Fitting a nanobody to a bacterial acyl carrier protein

The surface this nanobody covered on acyl carrier protein, the small shuttle of bacterial fatty acid synthesis, was a largely helical, hydrophobic patch with charged residues around its rim.

Target sequence: MAENVEVEKEIVSIISEISGFEEEEITPDKNFFEDLEVDSIKAIEITVALEKKFKISVRDEDIPNITTIKQAVDLVNNLLNAKES

Starting nanobody: QVQLQESGGGLVQAGGSLRLSCAASGGSISNYAMGWFRQAPGKEREFVAASSGSGGSTYYADSVRGRFTISRDNAKNTVYLEMNSLKPEDTAVYYCAAIVIRRTPSGGAGLYFFWGQGTQVTVSS

Here is the predicted structure of the unmutated complex.
């Protein structure tokens, strides 16, 4: 619960820095590509930043399914939980 | 659908250099962001370098920045990775990828990858 809130805040911060959108505009249902103007390079930058920040490895097969902020948060939480298990 | 074939891998001494090539067919690389990824034994595939389809932007993993250079030649439909100051830690299978944003069947936009077969790079100490 508290871990999920901290993860979301960190993800929003990373996306804000790379996309240029203010954190207040980055809501869970926003699509990276349609709503936040994230191009392919920025998407890769975001993924790399998440891996570094959270010490996780995002699998290639998961990347196409991560299109919203909520999906990114869910992926990071799932990977963090798998590491602790 | 675009198809990719890597070449130029091999065995090289630490501190040496290699140039990888990625030849594309079935589509123009100008329509894709092009990237290099690598996978060392027992590890997940990791990002190395990328170049935008417009040619205006490049991005590098921290571990290779300053040592590796991605470039493209649209006339030859080929992407390159120039690798300098190679380290044993750079040992991996290197994969070329074509990267595009497309509309998903569910209606939103998503990121899609088309992968090559890989080329082995081995850096000996």
């Amino acid at each position: 619960m508290a871990e999920n809130v901290e993860v979301e805040k960190e993800i929003v911060s990373i996306i804000s820095e790379i996309s240029g959108f203010e954190e207040e505009e980055i809501t869970p249902d926003k699509n990276f590509f349609e709503d936040l103007e994230v191009d392919s390079i920025k998407a890769i930058e975001i993924t790399v930043a998440l891996e570094k920040k959270f010490k996780i490895s995002v699998r290639d097969e998961d990347i196409p399914n991560i299109t919203t902020i909520k999906q990114a948060v869910d992926l990071v939480n799932n990977l963090l939980n798998a590491k602790e298990s | 659908q675009v198809q990719l074939q890597e070449s130029g891998g091999g065995l090289v001494q630490a501190g040496g250099s290699l140039r990888l090539s990625c030849a594309a067919s079935g589509g123009s690389i100008s329509n894709y962001a092009m990237g290099w990824f690598r996978q060392a034994p027992g590890k997940e595939r990791e990002f190395v370098a990328a170049s935008s389809g417009s040619g205006g932007s490049t991005y590098y993993a921290d571990s290779v920045r300053g040592r590796f250079t991605i470039s493209r030649d649209n006339a030859k439909n080929t992407v390159y990775l120039e690798m300098n100051s190679l380290k044993p830690e750079d040992t991996a299978v290197y994969y070329c990828a074509a990267i595009v944003i497309r509309r998903t069947p569910s209606g939103g936009a998503g990121l899609y990858f088309f992968w090559g077969q890989g080329t082995q790079v081995t850096v000996s100490s």

Numbering is sequential along each chain, with no antibody scheme applied. The nanobody's CDR3 lay over target F33 and I63, while CDR2 and framework F47 covered target I41, I44 and V48. All structures and changes in binding were computed, not measured. Each step mutated the parent sequence, meaning the best design so far, and was compared with it.

The first step, S52→N, changed a CDR2 serine resting against target I41. It was predicted to be neutral and was not kept. Asparagine, also small and polar, held the same contact, and binder Y112 met target P64 without evident benefit.

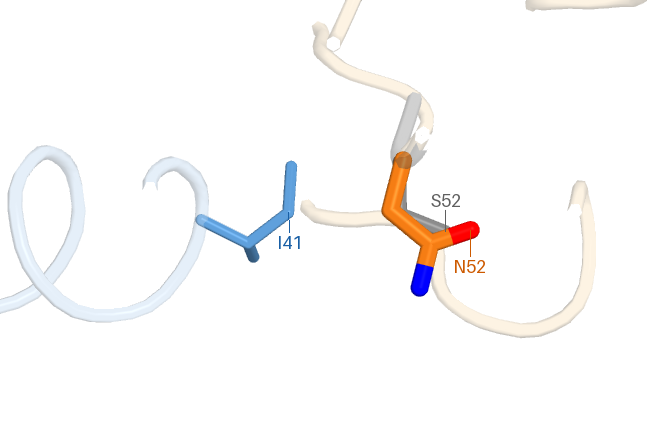
S52→N beside target I41, with the old side chain gray, the new one orange and target residues blue. Dashes in these pictures mark polar contacts in a single prediction; only those that persist from model to model count as bonds in the text.

G110→W replaced a CDR3 glycine that grazed target F33, P64 and T67. Predicted affinity decreased. The complex could not be modelled reliably, perhaps because the indole ring needed more room than was available.

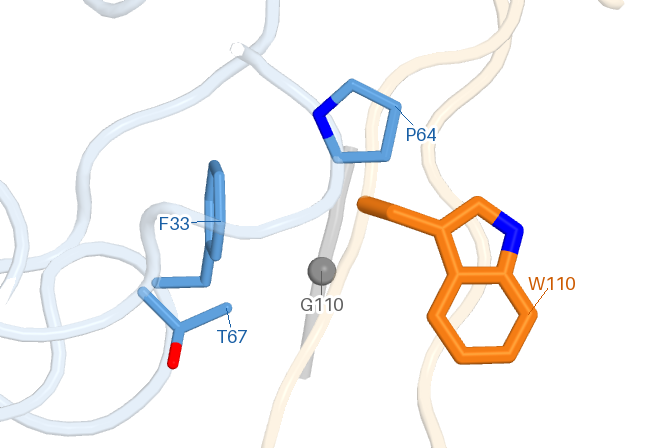
G110→W with target F33, P64 and T67.

A33→P/G110→S paired that position with a CDR1 alanine lightly touching target S40 and I41. The pair was predicted to be strongly deleterious, and its placement was uncertain. Proline may have strained the backbone, but neither mutation was isolated.

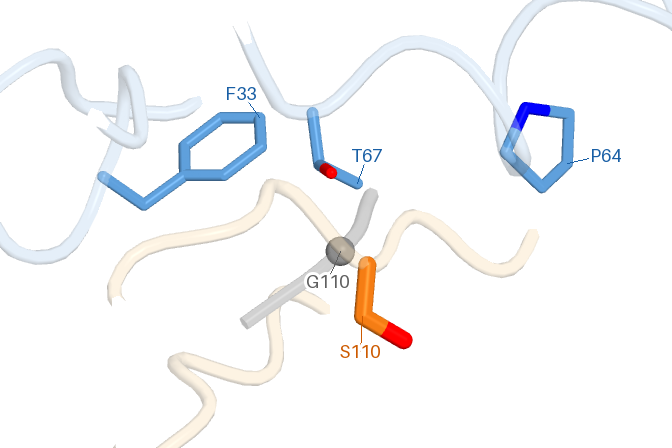
G110→S, laid onto the parent's pose, with target F33, P64 and T67.

Next came S51→P, at a CDR2 serine that only brushed target I41. Predicted affinity fell sharply, with no dependable binding mode. Proline lacks a backbone NH and may have distorted the strand entering CDR2.

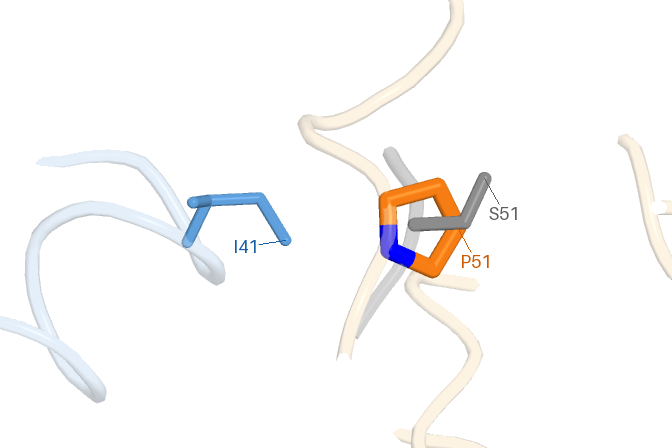
S51→P, laid onto the parent's pose, with target I41.

S52→P/L111→F altered the serine beside target I41 and a CDR3 leucine nestled against target F33, S40 and I63. The variant was predicted to bind much more weakly and had no clear orientation. Either a constrained backbone or an oversized ring could have been responsible.

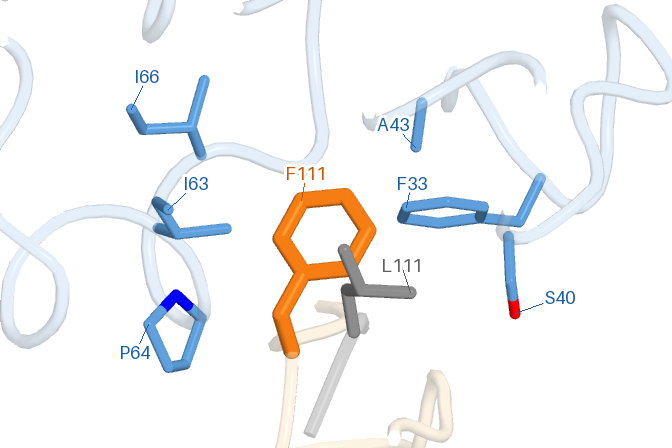
L111→F, laid onto the parent's pose, with target F33, S40, A43, I63, P64 and I66.

S52→A/G110→W revisited the serine at target I41 and the glycine near target F33, P64 and T67. The predicted loss was large and the pose unreliable. Tryptophan alone had cost less, hinting that alanine added to the penalty.

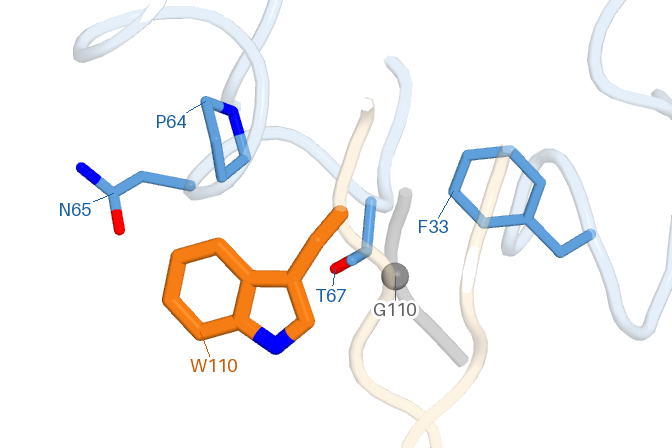
G110→W with target F33, P64, N65 and T67.

A50→Y enlarged a CDR2 alanine at the fringe of target I41 and I44. This was predicted to be highly deleterious, and no convincing complex emerged. Those hydrophobic neighbors probably left too little space for tyrosine.

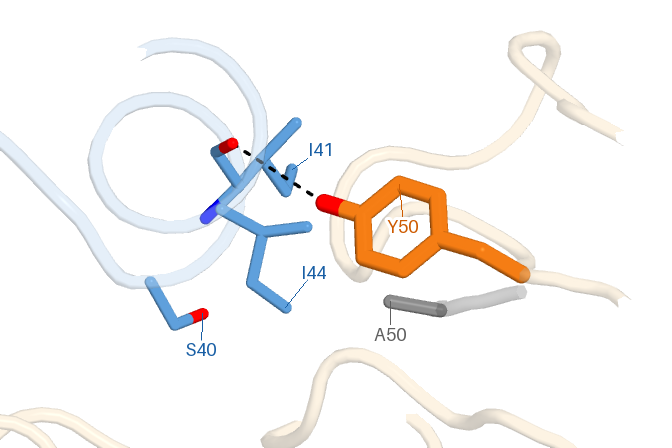
A50→Y with target S40, I41 and I44.

R103→K/L111→D changed a CDR3 arginine salt-bridged to target E34 and the leucine against target F33, S40 and I63. Predicted affinity dropped steeply, leaving the pose in doubt. Lysine retained the positive charge, so aspartate in a greasy site was the likelier culprit, though it was not tested alone.

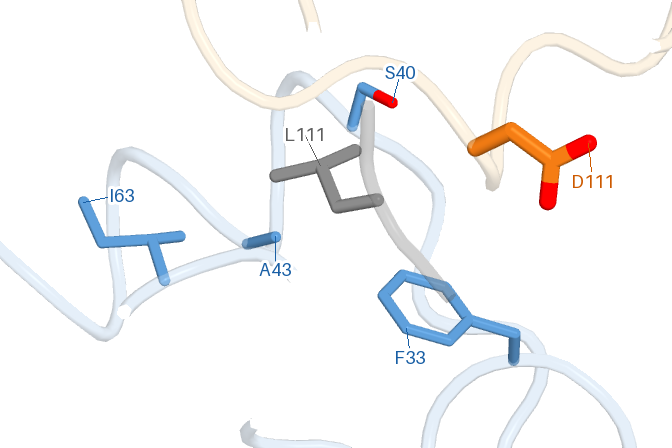
L111→D with target F33, S40, A43 and I63.

Y59→H swapped a CDR2 tyrosine lying across target I44, E45 and V48. The variant was predicted to bind more weakly. Histidine held only E45, suggesting that the smaller, more polar ring covered the helix poorly. The contact between binder Y112 and target P64 reappeared but did not compensate.

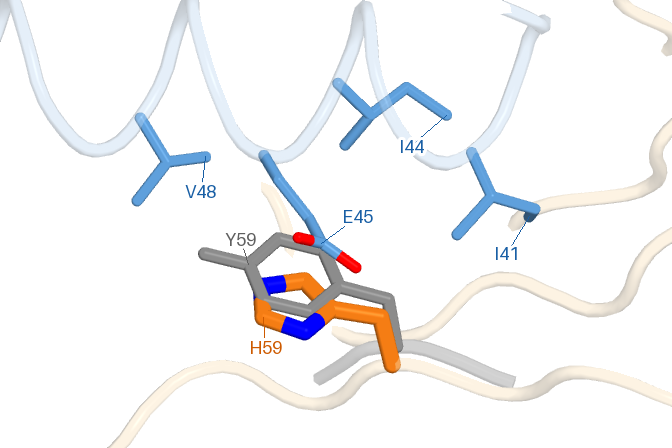
Y59→H with target I41, I44, E45 and V48.

G107→D put a charge on a CDR3 glycine that skimmed target E34. Predicted affinity was essentially unchanged, and the parent sequence stayed. Aspartate made no lasting target contact and probably faced solvent.

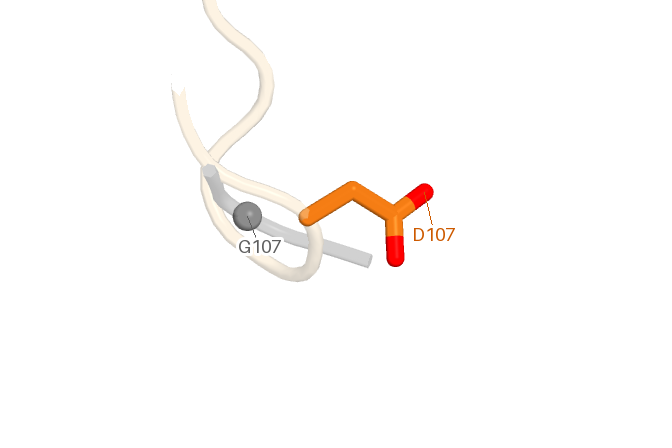
G107→D, with no target residue close enough to be drawn.

S52→V/A109→L changed the serine at target I41 and a CDR3 alanine that lay against target F33 and E34, its backbone hydrogen-bonded to target N31 and E34. Much weaker binding was predicted, with no trustworthy pose. Added bulk at either site may have displaced a loop.

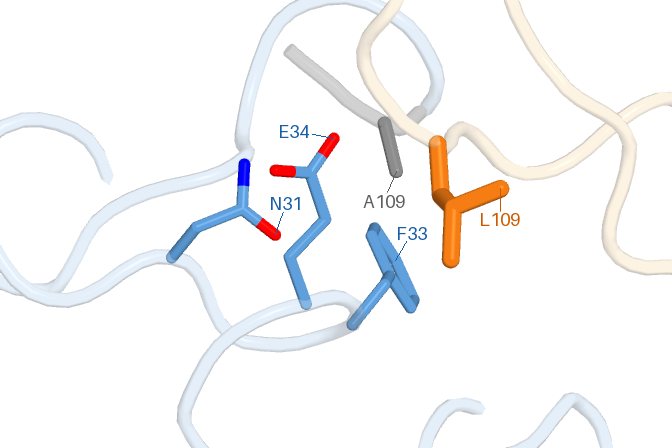
A109→L with target N31, F33 and E34.

T104→N/G108→Q changed a CDR3 threonine with no consistent target contact and a glycine just reaching target N31 and E34. The pair was predicted to be beneficial and became the parent sequence. N104 hydrogen-bonded to the backbone of target P64, Q108 leaned on and hydrogen-bonded to target T67, and binder Y112 settled against P64. The amides plausibly anchored the loop at this polar edge, though their contributions could not be separated.

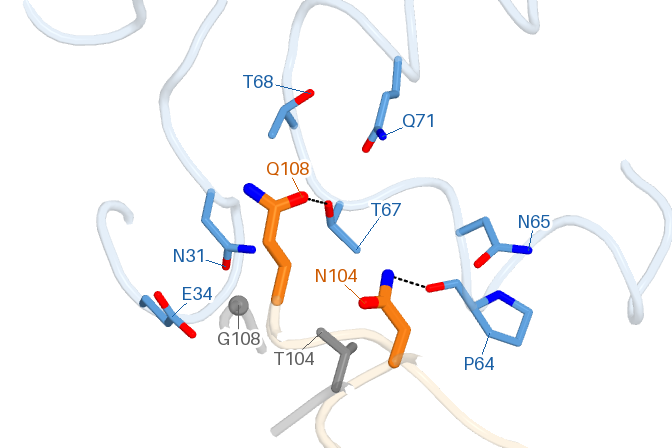
T104→N/G108→Q with target N31, E34, P64, N65, T67, T68 and Q71.

Y112→P replaced the CDR3 tyrosine now resting on target P64. Predicted affinity decreased. The new proline hardly reached P64, and binder L111 lost a contact with target A43, suggesting both reduced coverage and a shifted loop.

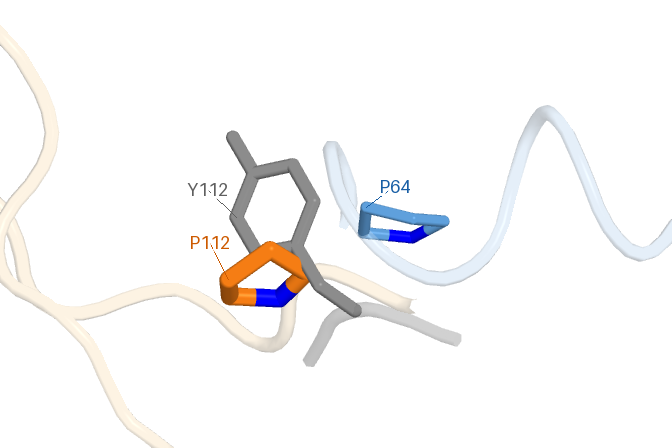
Y112→P with target P64.

L111→Y/F113→R altered the leucine against target F33, S40, A43 and I63 and a CDR3 phenylalanine that also touched I63. This was predicted to be severely deleterious, and the binding mode became uncertain. A larger ring and a charge may each have suited this hydrophobic patch badly.

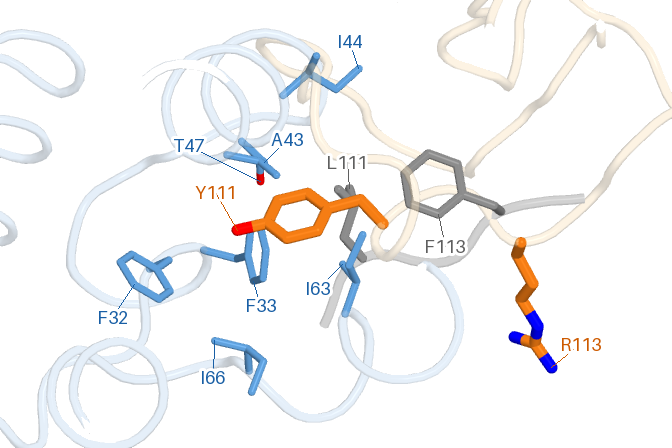
L111→Y/F113→R, laid onto the parent's pose, with target F32, F33, A43, I44, T47, I63 and I66.

G107→I returned to the glycine at the edge of target E34. The variant was predicted to bind far more weakly and could not be placed reliably. The contacts did not explain why. Since aspartate had been tolerated, the loop may have disfavored a branched, hydrophobic residue.

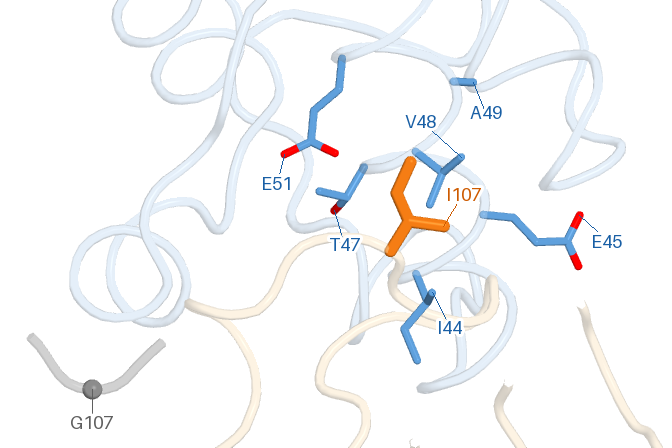
G107→I, laid onto the parent's pose, with target I44, E45, T47, V48, A49 and E51.

A109→S added a hydroxyl to the alanine that touched target F33 and E34 and made backbone hydrogen bonds to target N31 and E34. It was predicted to be neutral and was not carried forward. Serine preserved those contacts and added a hydrogen bond to E34, which perhaps only replaced one with water.

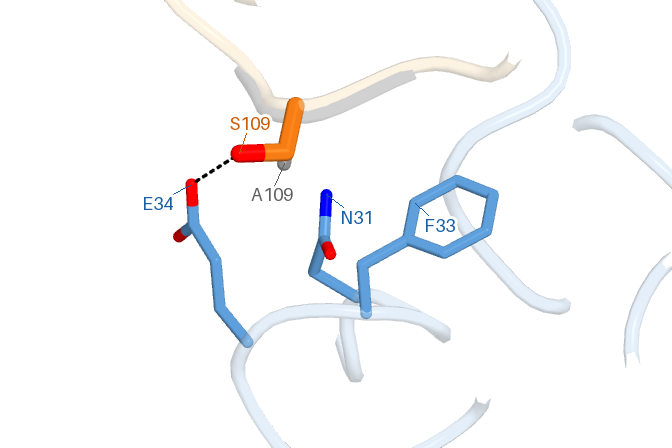
A109→S with target N31, F33 and E34.

I101→M exchanged a CDR3 isoleucine set against target F33 and D39. The mutation was predicted to be deleterious. Methionine kept F33 but lost D39, and binder A109 lost its backbone hydrogen bond to target N31. The stiffer isoleucine may have braced the loop better.

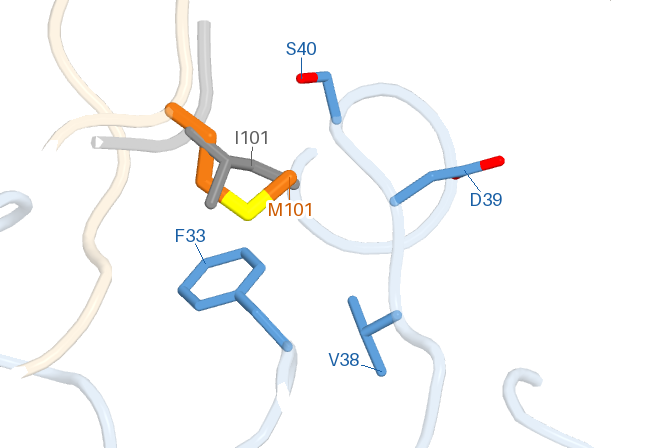
I101→M with target F33, V38, D39 and S40.

I99→Y/G110→Y changed a CDR3 isoleucine glancing off target S40 and I44 and the glycine near target F33, P64 and T67. Predicted affinity decreased greatly, and no reliable arrangement was found. Crowding at 110 would fit the tryptophan result, but Y99 could also have contributed.

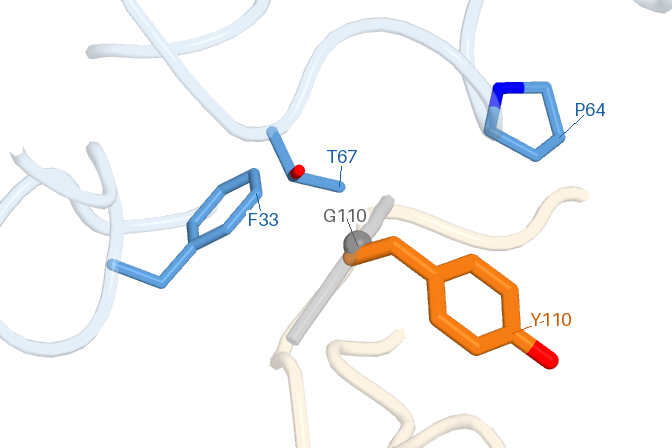
G110→Y with target F33, P64 and T67.

G110→A added a methyl group to the same glycine, in loose contact with target F33, P64 and T67. The variant was predicted to bind more tightly and was kept. A110 sat against target P64, and binder S52 regained its contact with target I41. The methyl probably filled a gap too small for aromatic rings and may have stiffened the loop. The earlier serine, paired with A33→P, had offered no clean comparison.

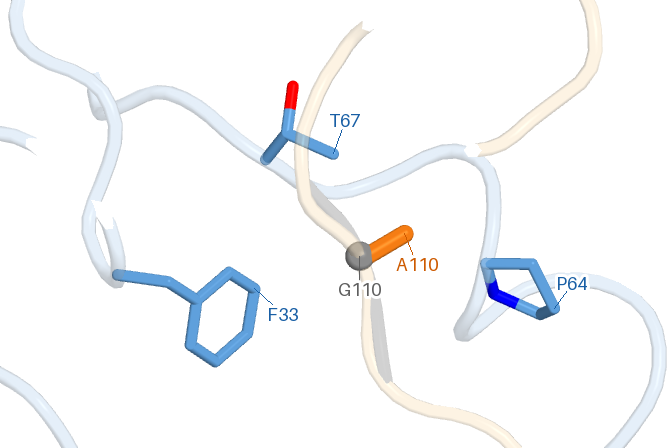
G110→A with target F33, P64 and T67.

The best design overall carried T104→N/G108→Q/G110→A. It was predicted to bind much more tightly than the starting nanobody, although its modelled interface was only moderately confident.

Final nanobody: QVQLQESGGGLVQAGGSLRLSCAASGGSISNYAMGWFRQAPGKEREFVAASSGSGGSTYYADSVRGRFTISRDNAKNTVYLEMNSLKPEDTAVYYCAAIVIRRNPSGQAALYFFWGQGTQVTVSS

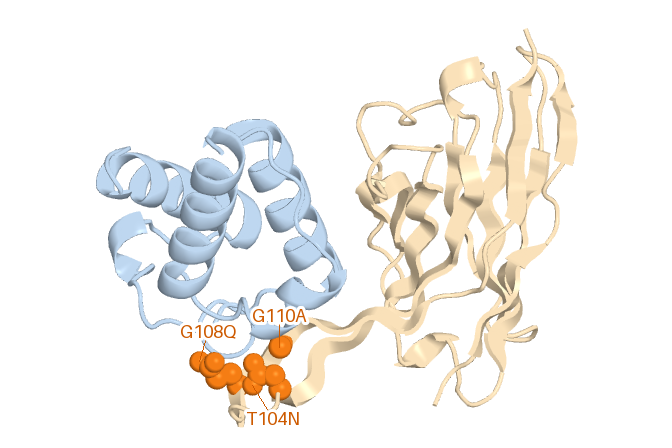
The whole final complex, with the target pale blue, the nanobody pale orange and side chains that differ from the start as orange spheres.

For this target, the predictions favor a closely fitted hydrophobic core. Binder I101, L111 and F113 cover the region around target F33 and I63, while binder F47 and Y59 supply aromatic rings along the helix bearing target I44. Target P64 suits an alanine at binder 110 and a tyrosine at 112. Binder 52 and 109 appear best kept small, with 109 close enough for its backbone to hydrogen-bond to target N31.

At the rim, the predictions favor the amide pair N104 and Q108, reaching the backbone of target P64 and target T67. The modelled interface also retains salt bridges from binder R45, D62 and R103 to target D60, K52 and E34, respectively, though none was tested alone. The predictions argue against large rings at binder 50 or 110, proline at 51 or 112, isoleucine at 107, histidine at 59 and methionine at 101. Less certainly, since those mutations came in pairs, they also disfavor charge at 111 or 113 and extra bulk at 109 or 111.